Editing a nanobody against a bacterial four helix bundle protein

The target is a bacterial four helix bundle protein with this sequence: MRNFRELKVWEKSHAFVLGVYRATRRFPDDERYGLTSQVRRSSASVPSNLAEGCGRRTDKDLAHFCDIAMGSACEAEYQLILAKDLEYIDIELHRKLEDQLLEIKRMLSSFTSAVRARSDQ

The starting nanobody has this sequence: ELQLVESGGGLVQAGGSLTVSCAASGFTDPPYLMGWSRQAPGKERELVAAITLLGRTDYADTVKGRFTISRDNAKNTLYLQMNSLKPEDTAMYYCAADLLLVDLEELGKADYWGQGTQVTVSG

Backbone model:
Amino acid sequence: MRNFRELKVWEKSHAFVLGVYRATRRFPDDERYGLTSQVRRSSASVPSNLAEGCGRRTDKDLAHFCDIAMGSACEAEYQLILAKDLEYIDIELHRKLEDQLLEIKRMLSSFTSAVRARSDQ
Amino acid sequence: ELQLVESGGGLVQAGGSLTVSCAASGFTDPPYLMGWSRQAPGKERELVAAITLLGRTDYADTVKGRFTISRDNAKNTLYLQMNSLKPEDTAMYYCAADLLLVDLEELGKADYWGQGTQVTVSG
């Protein structure tokens, strides 16, 4: 087991989730159960799956949850593009959120590869 | 309006101590990263210390063991306690804050900056 709070990728993902919640406060009310709910859920799934993987006993299980976290990150990436194209967030806010998310994806990819390499040995 | 206002700078003798503070106003959510950078005359701005919303701190090697960063999230106030001050610590000290960044090395990209407070170390 690992302490997920010690993972830099977890703290970056947590900060990102807070950013998504702030950005979505001003979405139209008719998106409350649509895009607002969807992007909050996908973004929160990233650090949530990292935390769950860290609670599992094997590196194989941890890598599996990291894969799920990556999928959630890609879903959030699309949903932020959609939010920008619908003009719910401006170009500058989208760029800031997207920059953070792309870094999270890179860190997830590197972390997952290292975990898998360890589990194969 | 989002503002960072530093205070507490001044003149101090070498070996002395000083605390500078930064009041953050207009933030509906506390900034995730807050920190300090400094700039001496004729030199590039240098990163000093940072602290995240969860309390993780980081320091430049030149100040480790002498400086302590802290924050009061309820008041949105950032502090830098500076001990064992040296003439090399003389600089304008700038508060910075960002809603998304998490690391000291990213502090230079922060969205919000104060106007600075002067710290002068004599002797």
């Amino acid at each position: 087991m690992r302490n997920f709070r010690e993972l830099k990728v977890w703290e970056k993902s947590h900060a990102f989730v807070l950013g998504v919640y702030r950005a979505t406060r001003r979405f139209p009310d008719d998106e409350r159960y649509g895009l607002t709910s969807q992007v909050r859920r996908s973004s929160a799934s990233v650090p949530s799956n990292l935390a769950e993987g860290c609670g599992r006993r094997t590196d194989k299980d941890l890598a599996h949850f990291c894969d799920i976290a990556m999928g959630s990150a890609c879903e959030a990436e699309y949903q932020l593009i959609l939010a920008k194209d619908l003009e719910y967030i401006d170009i500058e806010l989208h760029r800031k959120l997207e920059d953070q998310l792309l870094e999270i994806k890179r860190m997830l990819s590197s972390f997952t590869s290292a975990v898998r390499a360890r589990s194969d040995q | 309006e989002l503002q960072l206002v530093e205070s507490g700078g001044g003149l101090v003798q070498a070996g002395g101590s000083l605390t500078v503070s930064c009041a953050a106003s207009g933030f509906t959510d506390p900034p995730y990263l807050m920190g300090w950078s400094r700039q001496a005359p004729g030199k590039e701005r240098e990163l000093v210390a940072a602290i995240t919303l969860l309390g993780r701190t980081d320091y430049a090697d030149t100040v480790k063991g002498r400086f302590t960063i802290s924050r009061d999230n309820a008041k949105n106030t950032l502090y830098l306690q500076m001990n064992s001050l040296k003439p090399e610590d003389t600089a304008m000290y700038y508060c910075a804050a960002d809603l998304l960044l998490v690391d000291l090395e990213e502090l230079g990209k922060a969205d919000y900056w104060g106007q600075g407070t002067q710290v002068t170390v004599s002797g």

All structures and effects on binding described here are computed by a model that judges the interface, and none is measured.

What happens when the starting nanobody takes Y32T in CDR1 and V102I in CDR3?

Prediction: The pair is favored by the calculation and becomes the running best. Y32 hydrogen-bonds to target E11 and lies against E11, H14, A15 and L18, whereas the smaller threonine touches only A15. Isoleucine at 102 keeps valine's contact with target K12 and also reaches K8 and E11. That added packing may outweigh the loss, but neither edit is tested alone.

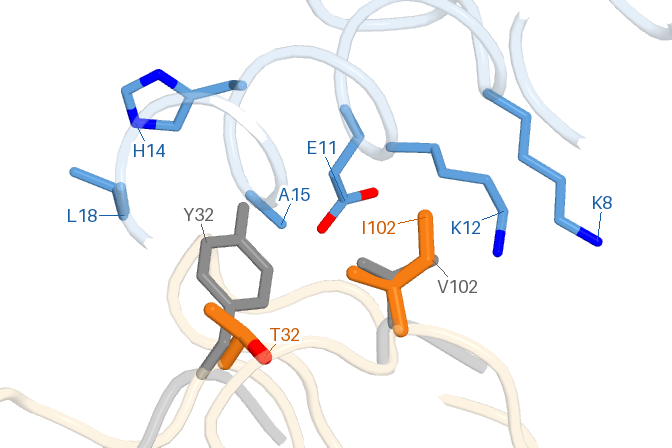
Y32T and V102I near target K8, E11, K12, H14, A15 and L18, with old side chains gray, new ones orange and target residues blue. Only one of the repeated predictions is pictured each time, with dashes for its possible hydrogen bonds; a bond that most other predictions lack is treated as absent in the text.

How does L99F in CDR3 fare?

Prediction: This candidate comes out ahead, and the edit is carried forward. Both side chains rest against target R22, but an aromatic ring may suit arginine's flat, charged end better. Binder D29 also gains a salt bridge to R22.

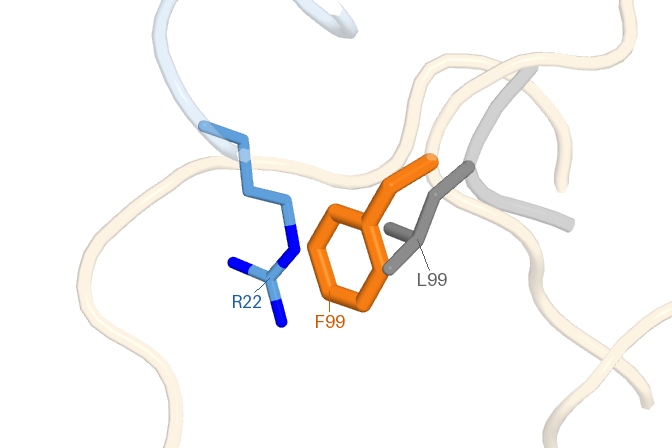
L99F beside target R22.

What does D103P do in CDR3?

Prediction: It is strongly disfavored by the calculation, so the running best stands. Binder D103 forms salt bridges with target K8 and K12, although it sits near the like charge of target E103. With proline, the model cannot place the nanobody reliably. Besides removing the charge, proline restricts the backbone and may distort the loop.

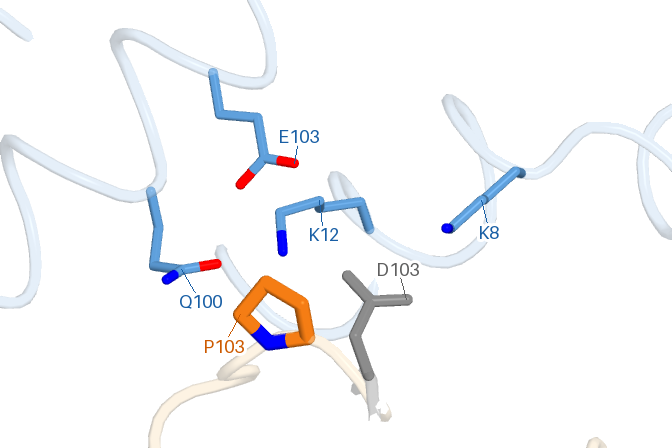
D103P laid onto the earlier design's pose, near target K8, K12, Q100 and E103.

What about L101F in the same loop?

Prediction: The edit is predicted to be advantageous and joins the running best. Leucine only grazes target Q100, while phenylalanine settles against K96 and Q100. The larger ring probably covers more of the hydrocarbon stems of these polar side chains.

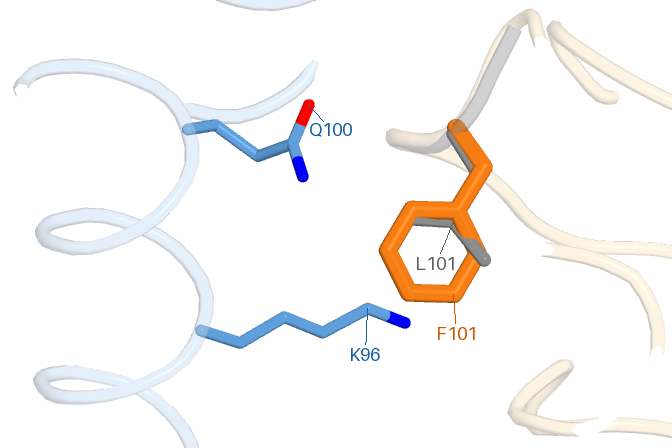
L101F beside target K96 and Q100.

How do the CDR3 edits I102L and E106Y fare together?

Prediction: This candidate falls far behind and is dropped. In the running best, I102 touches target K8, E11 and K12, while binder E106 makes a salt bridge to K12 and a hydrogen bond to target Q100. The variant has no dependable modelled pose, so leucine's different branching, the lost charge and tyrosine's bulk all remain possible causes.

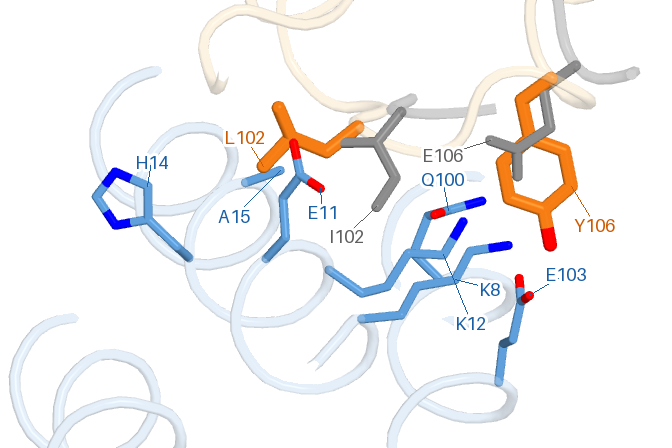
I102L and E106Y laid onto the earlier pose, near target K8, E11, K12 and Q100.

What if F99W enlarges the ring at this CDR3 position?

Prediction: The nanobody is less likely to bind, by the model, and F99 stays. Tryptophan lies against target R22 just as phenylalanine does, so the contacts do not explain the difference.

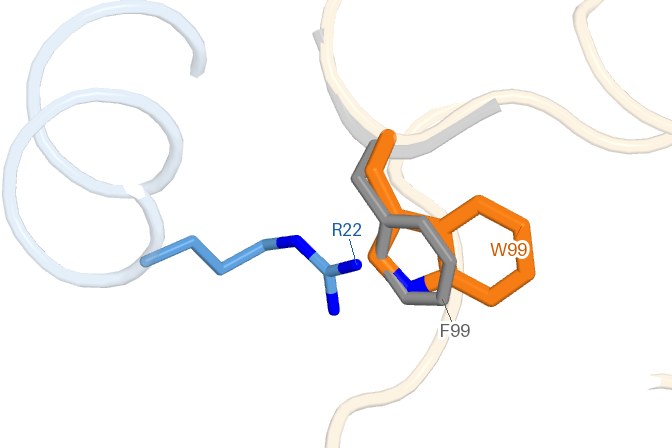
F99W beside target R22.

What follows from T52N and L54F in CDR2?

Prediction: The calculation favors the pair, and both edits are kept. T52 touches and hydrogen-bonds to target E11, whereas asparagine makes no lasting contact. At 54, phenylalanine retains leucine's contacts with target W10 and E11 and adds H14. A ring plausibly suits this patch, where tryptophan and histidine lie a helical turn apart.

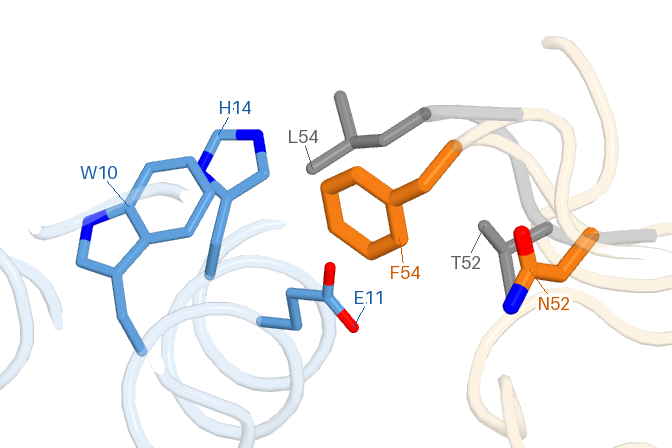
T52N and L54F near target W10, E11 and H14.

What if F54L restores the leucine while N52 remains?

Prediction: The reversal comes out behind, so F54 is retained. Leucine still meets target W10 and E11 but loses H14, and a new contact between binder I102 and target A15 apparently does not compensate. This isolates a benefit from F54, probably through its reach to H14.

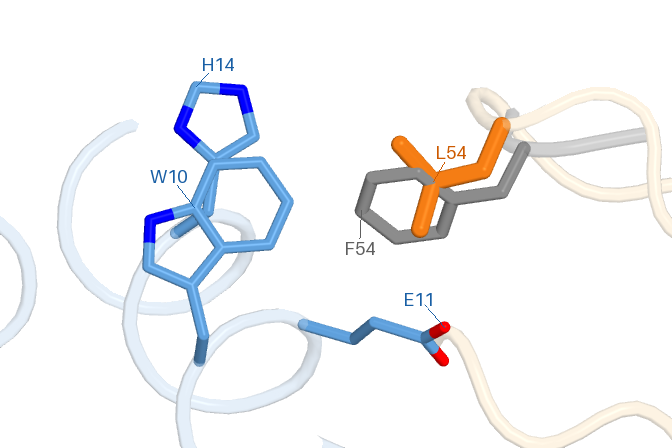
F54L near target W10, E11 and H14.

How does the model respond to L100Y in CDR3?

Prediction: The edit is disfavored and left out. L100 nestles among target F16, K96, L97 and Q100. Tyrosine keeps K96 and L97, reaches target G19, R22 and L93, and makes a backbone hydrogen bond with Q100, but leaves F16. Binder F101 also loses its packing against Q100, and binder E106 its salt bridge to target K12. The bulkier side chain seems to shift the loop out of a better fit.

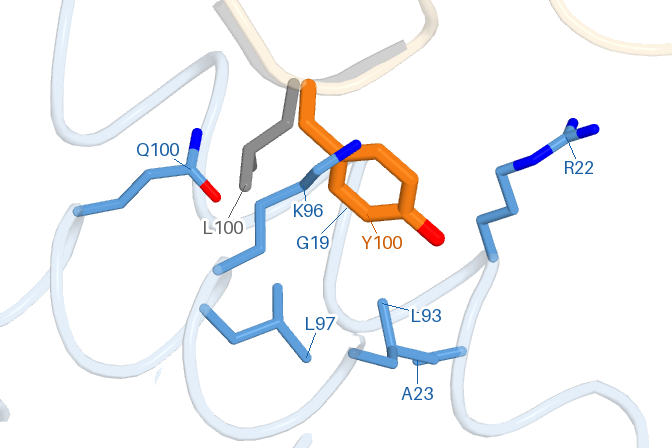
L100Y among target G19, R22, L93, K96, L97 and Q100.

What comes of combining D98W and F101Y in CDR3?

Prediction: The combination is predicted to be very damaging, and neither edit is kept. Binder D98 forms a salt bridge with target K96, and F101 lies against K96 and Q100. The variant cannot be placed with confidence. Trading an acid for a bulky ring is a plausible cause, though the added hydroxyl at 101 could contribute.

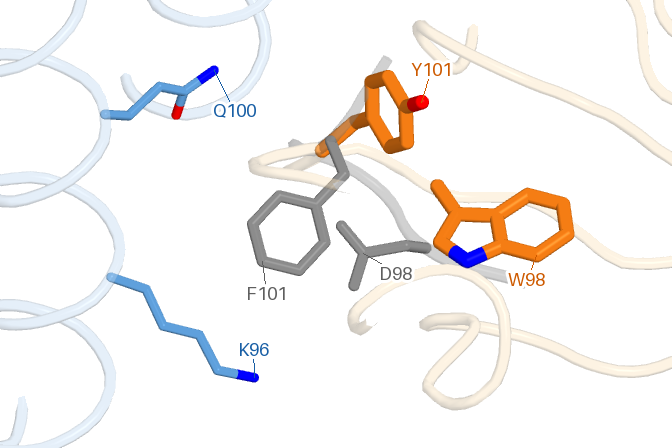
D98W and F101Y laid onto the earlier pose, near target K96 and Q100.

And what of D98E with F99D?

Prediction: This candidate lands far behind the running best, which stays unchanged. No trustworthy pose emerges. Glutamate preserves the charge that pairs with target K96 but lengthens the side chain, and aspartate removes the ring that covers target R22. Acids facing these basic residues appear insufficient without the appropriate shape, although the effects of the edits cannot be separated.

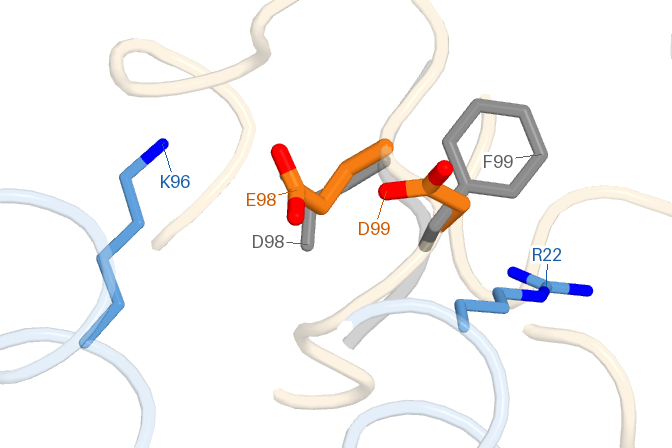
D98E and F99D laid onto the earlier pose, near target R22 and K96.

What does E106L in CDR3 do on its own?

Prediction: It is predicted to be tolerated, with about the same result, and the running best keeps E106. The glutamate pairs with target K12 but also sits near the negative target E103, while leucine has no persistent contact. Losing an attraction and a repulsion together may roughly cancel out.

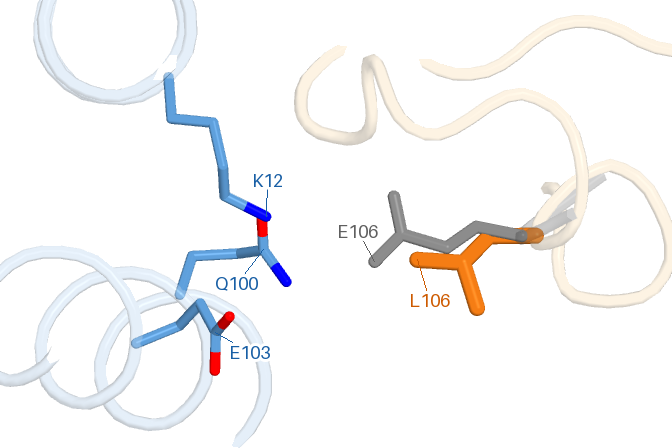
E106L near target K12, Q100 and E103.

How about L53M in CDR2 with D103Y in CDR3?

Prediction: The candidate comes out about level and is not adopted. L53 only brushes target H14, whereas methionine lies against A15 and L18. Tyrosine at 103 gives up the salt bridges to target K8 and K12, but rests on K12 and removes the like charge near target E103. Gains and losses may balance, either within position 103 or between the edits.

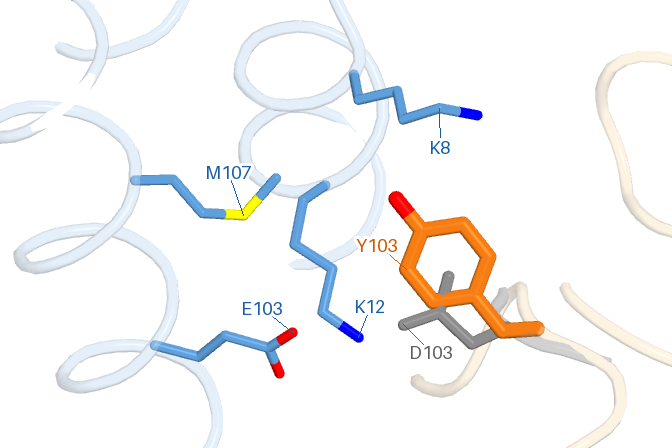
D103Y near target K8, K12, E103 and M107.

What happens when L100D puts an acid into CDR3?

Prediction: Binding becomes far less likely, by the model, and L100 remains. Leucine's contacts with target F16, K96, L97 and Q100 give way to an uncertain pose. Even with K96 nearby, burying a charge beside the hydrophobic F16 and L97 is probably costly.

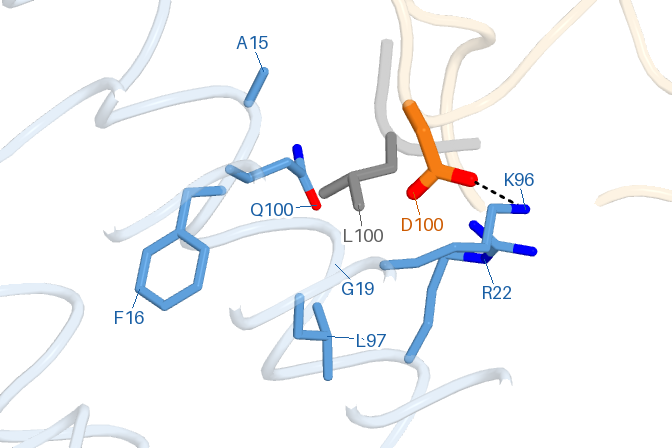
L100D laid onto the earlier pose, near target F16, K96, L97 and Q100.

What is the effect of D98Q and D111Q, at either end of CDR3?

Prediction: The calculation strongly disfavors the pair, and the aspartates stay. Each forms a salt bridge with target K96, and with glutamines the model finds no reliable arrangement. Glutamine can hydrogen-bond but is neutral, which suggests that negative charge around K96 matters, without showing which aspartate matters more.

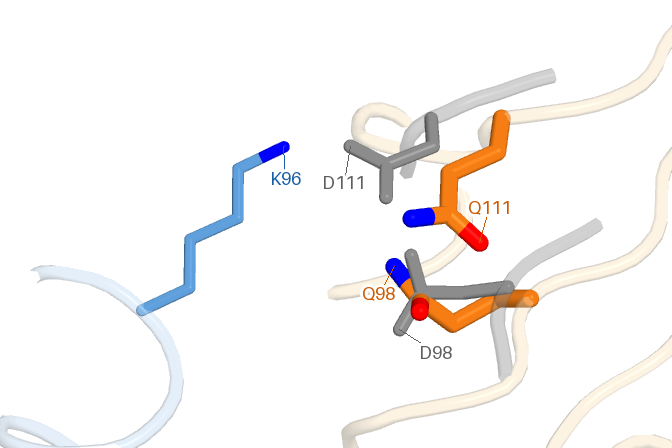
D98Q and D111Q laid onto the earlier pose, near target K96.

Where do D103T and D111Y in CDR3 leave the design?

Prediction: Together they are predicted to be highly damaging and are discarded. They remove the acids that pair with target K8 and K12 and with target K96, and the resulting pose is uncertain. Since an earlier candidate holds level without D103, suspicion leans toward D111Y, though threonine at 103 may carry its own cost.

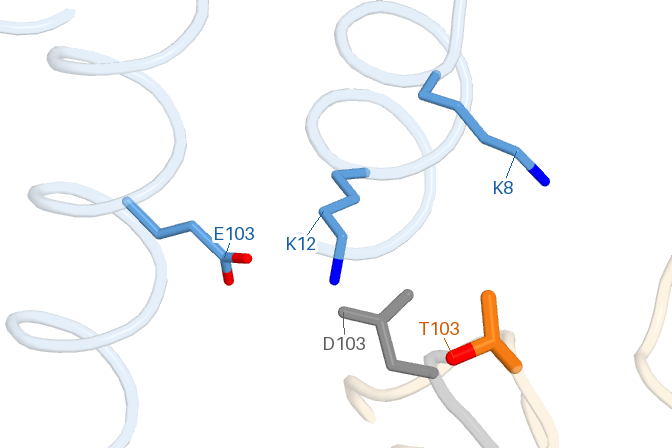
D103T laid onto the earlier pose, near target K8, K12 and E103.

Which design is the best overall?

Prediction: The nanobody carrying Y32T, T52N, L54F, L99F, L101F and V102I comes out far ahead of the start, with a confidently modelled interface.

Its sequence is: ELQLVESGGGLVQAGGSLTVSCAASGFTDPPTLMGWSRQAPGKERELVAAINLFGRTDYADTVKGRFTISRDNAKNTLYLQMNSLKPEDTAMYYCAADFLFIDLEELGKADYWGQGTQVTVSG

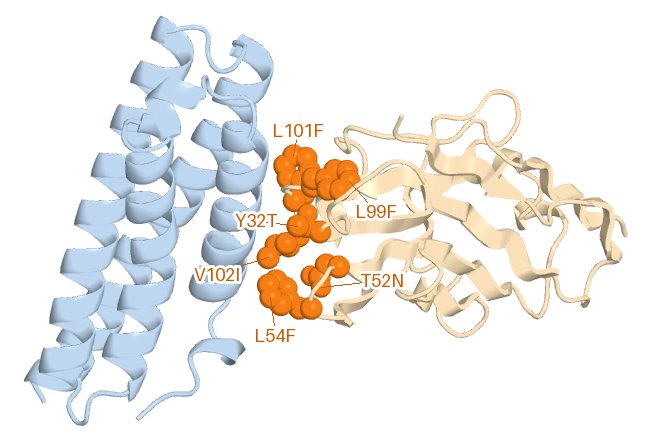
The whole final complex, with the target pale blue, the binder pale orange and side chains that differ from the start as orange spheres.

What does this target want from a binder?

The predictions favor a hydrophobic stretch of CDR3 flanked by acids. Phenylalanine suits binder position 99 against target R22, and position 101 against target K96 and Q100. Leucine suits position 100 beside target F16 and L97. Isoleucine at 102 covers target E11 and K12, though its benefit is seen only together with Y32T. In CDR2, phenylalanine at 54 is preferred over leucine on target W10, E11 and H14.

Around these residues, binder D98 and D111 pair with target K96, binder D29 with target R22 and R25, and binder R56 with target E11. Every candidate that changes D98 or D111 falls far behind, always with a second edit, so keeping both is the safer choice. Binder D103 and E106, which lie near target E103 as well as K12, look more negotiable: E106L is tolerated, as is D103Y alongside L53M.

The predictions argue against tryptophan at 99, tyrosine or aspartate at 100 and proline at 103, and against the pairings of I102L with E106Y and D98E with F99D.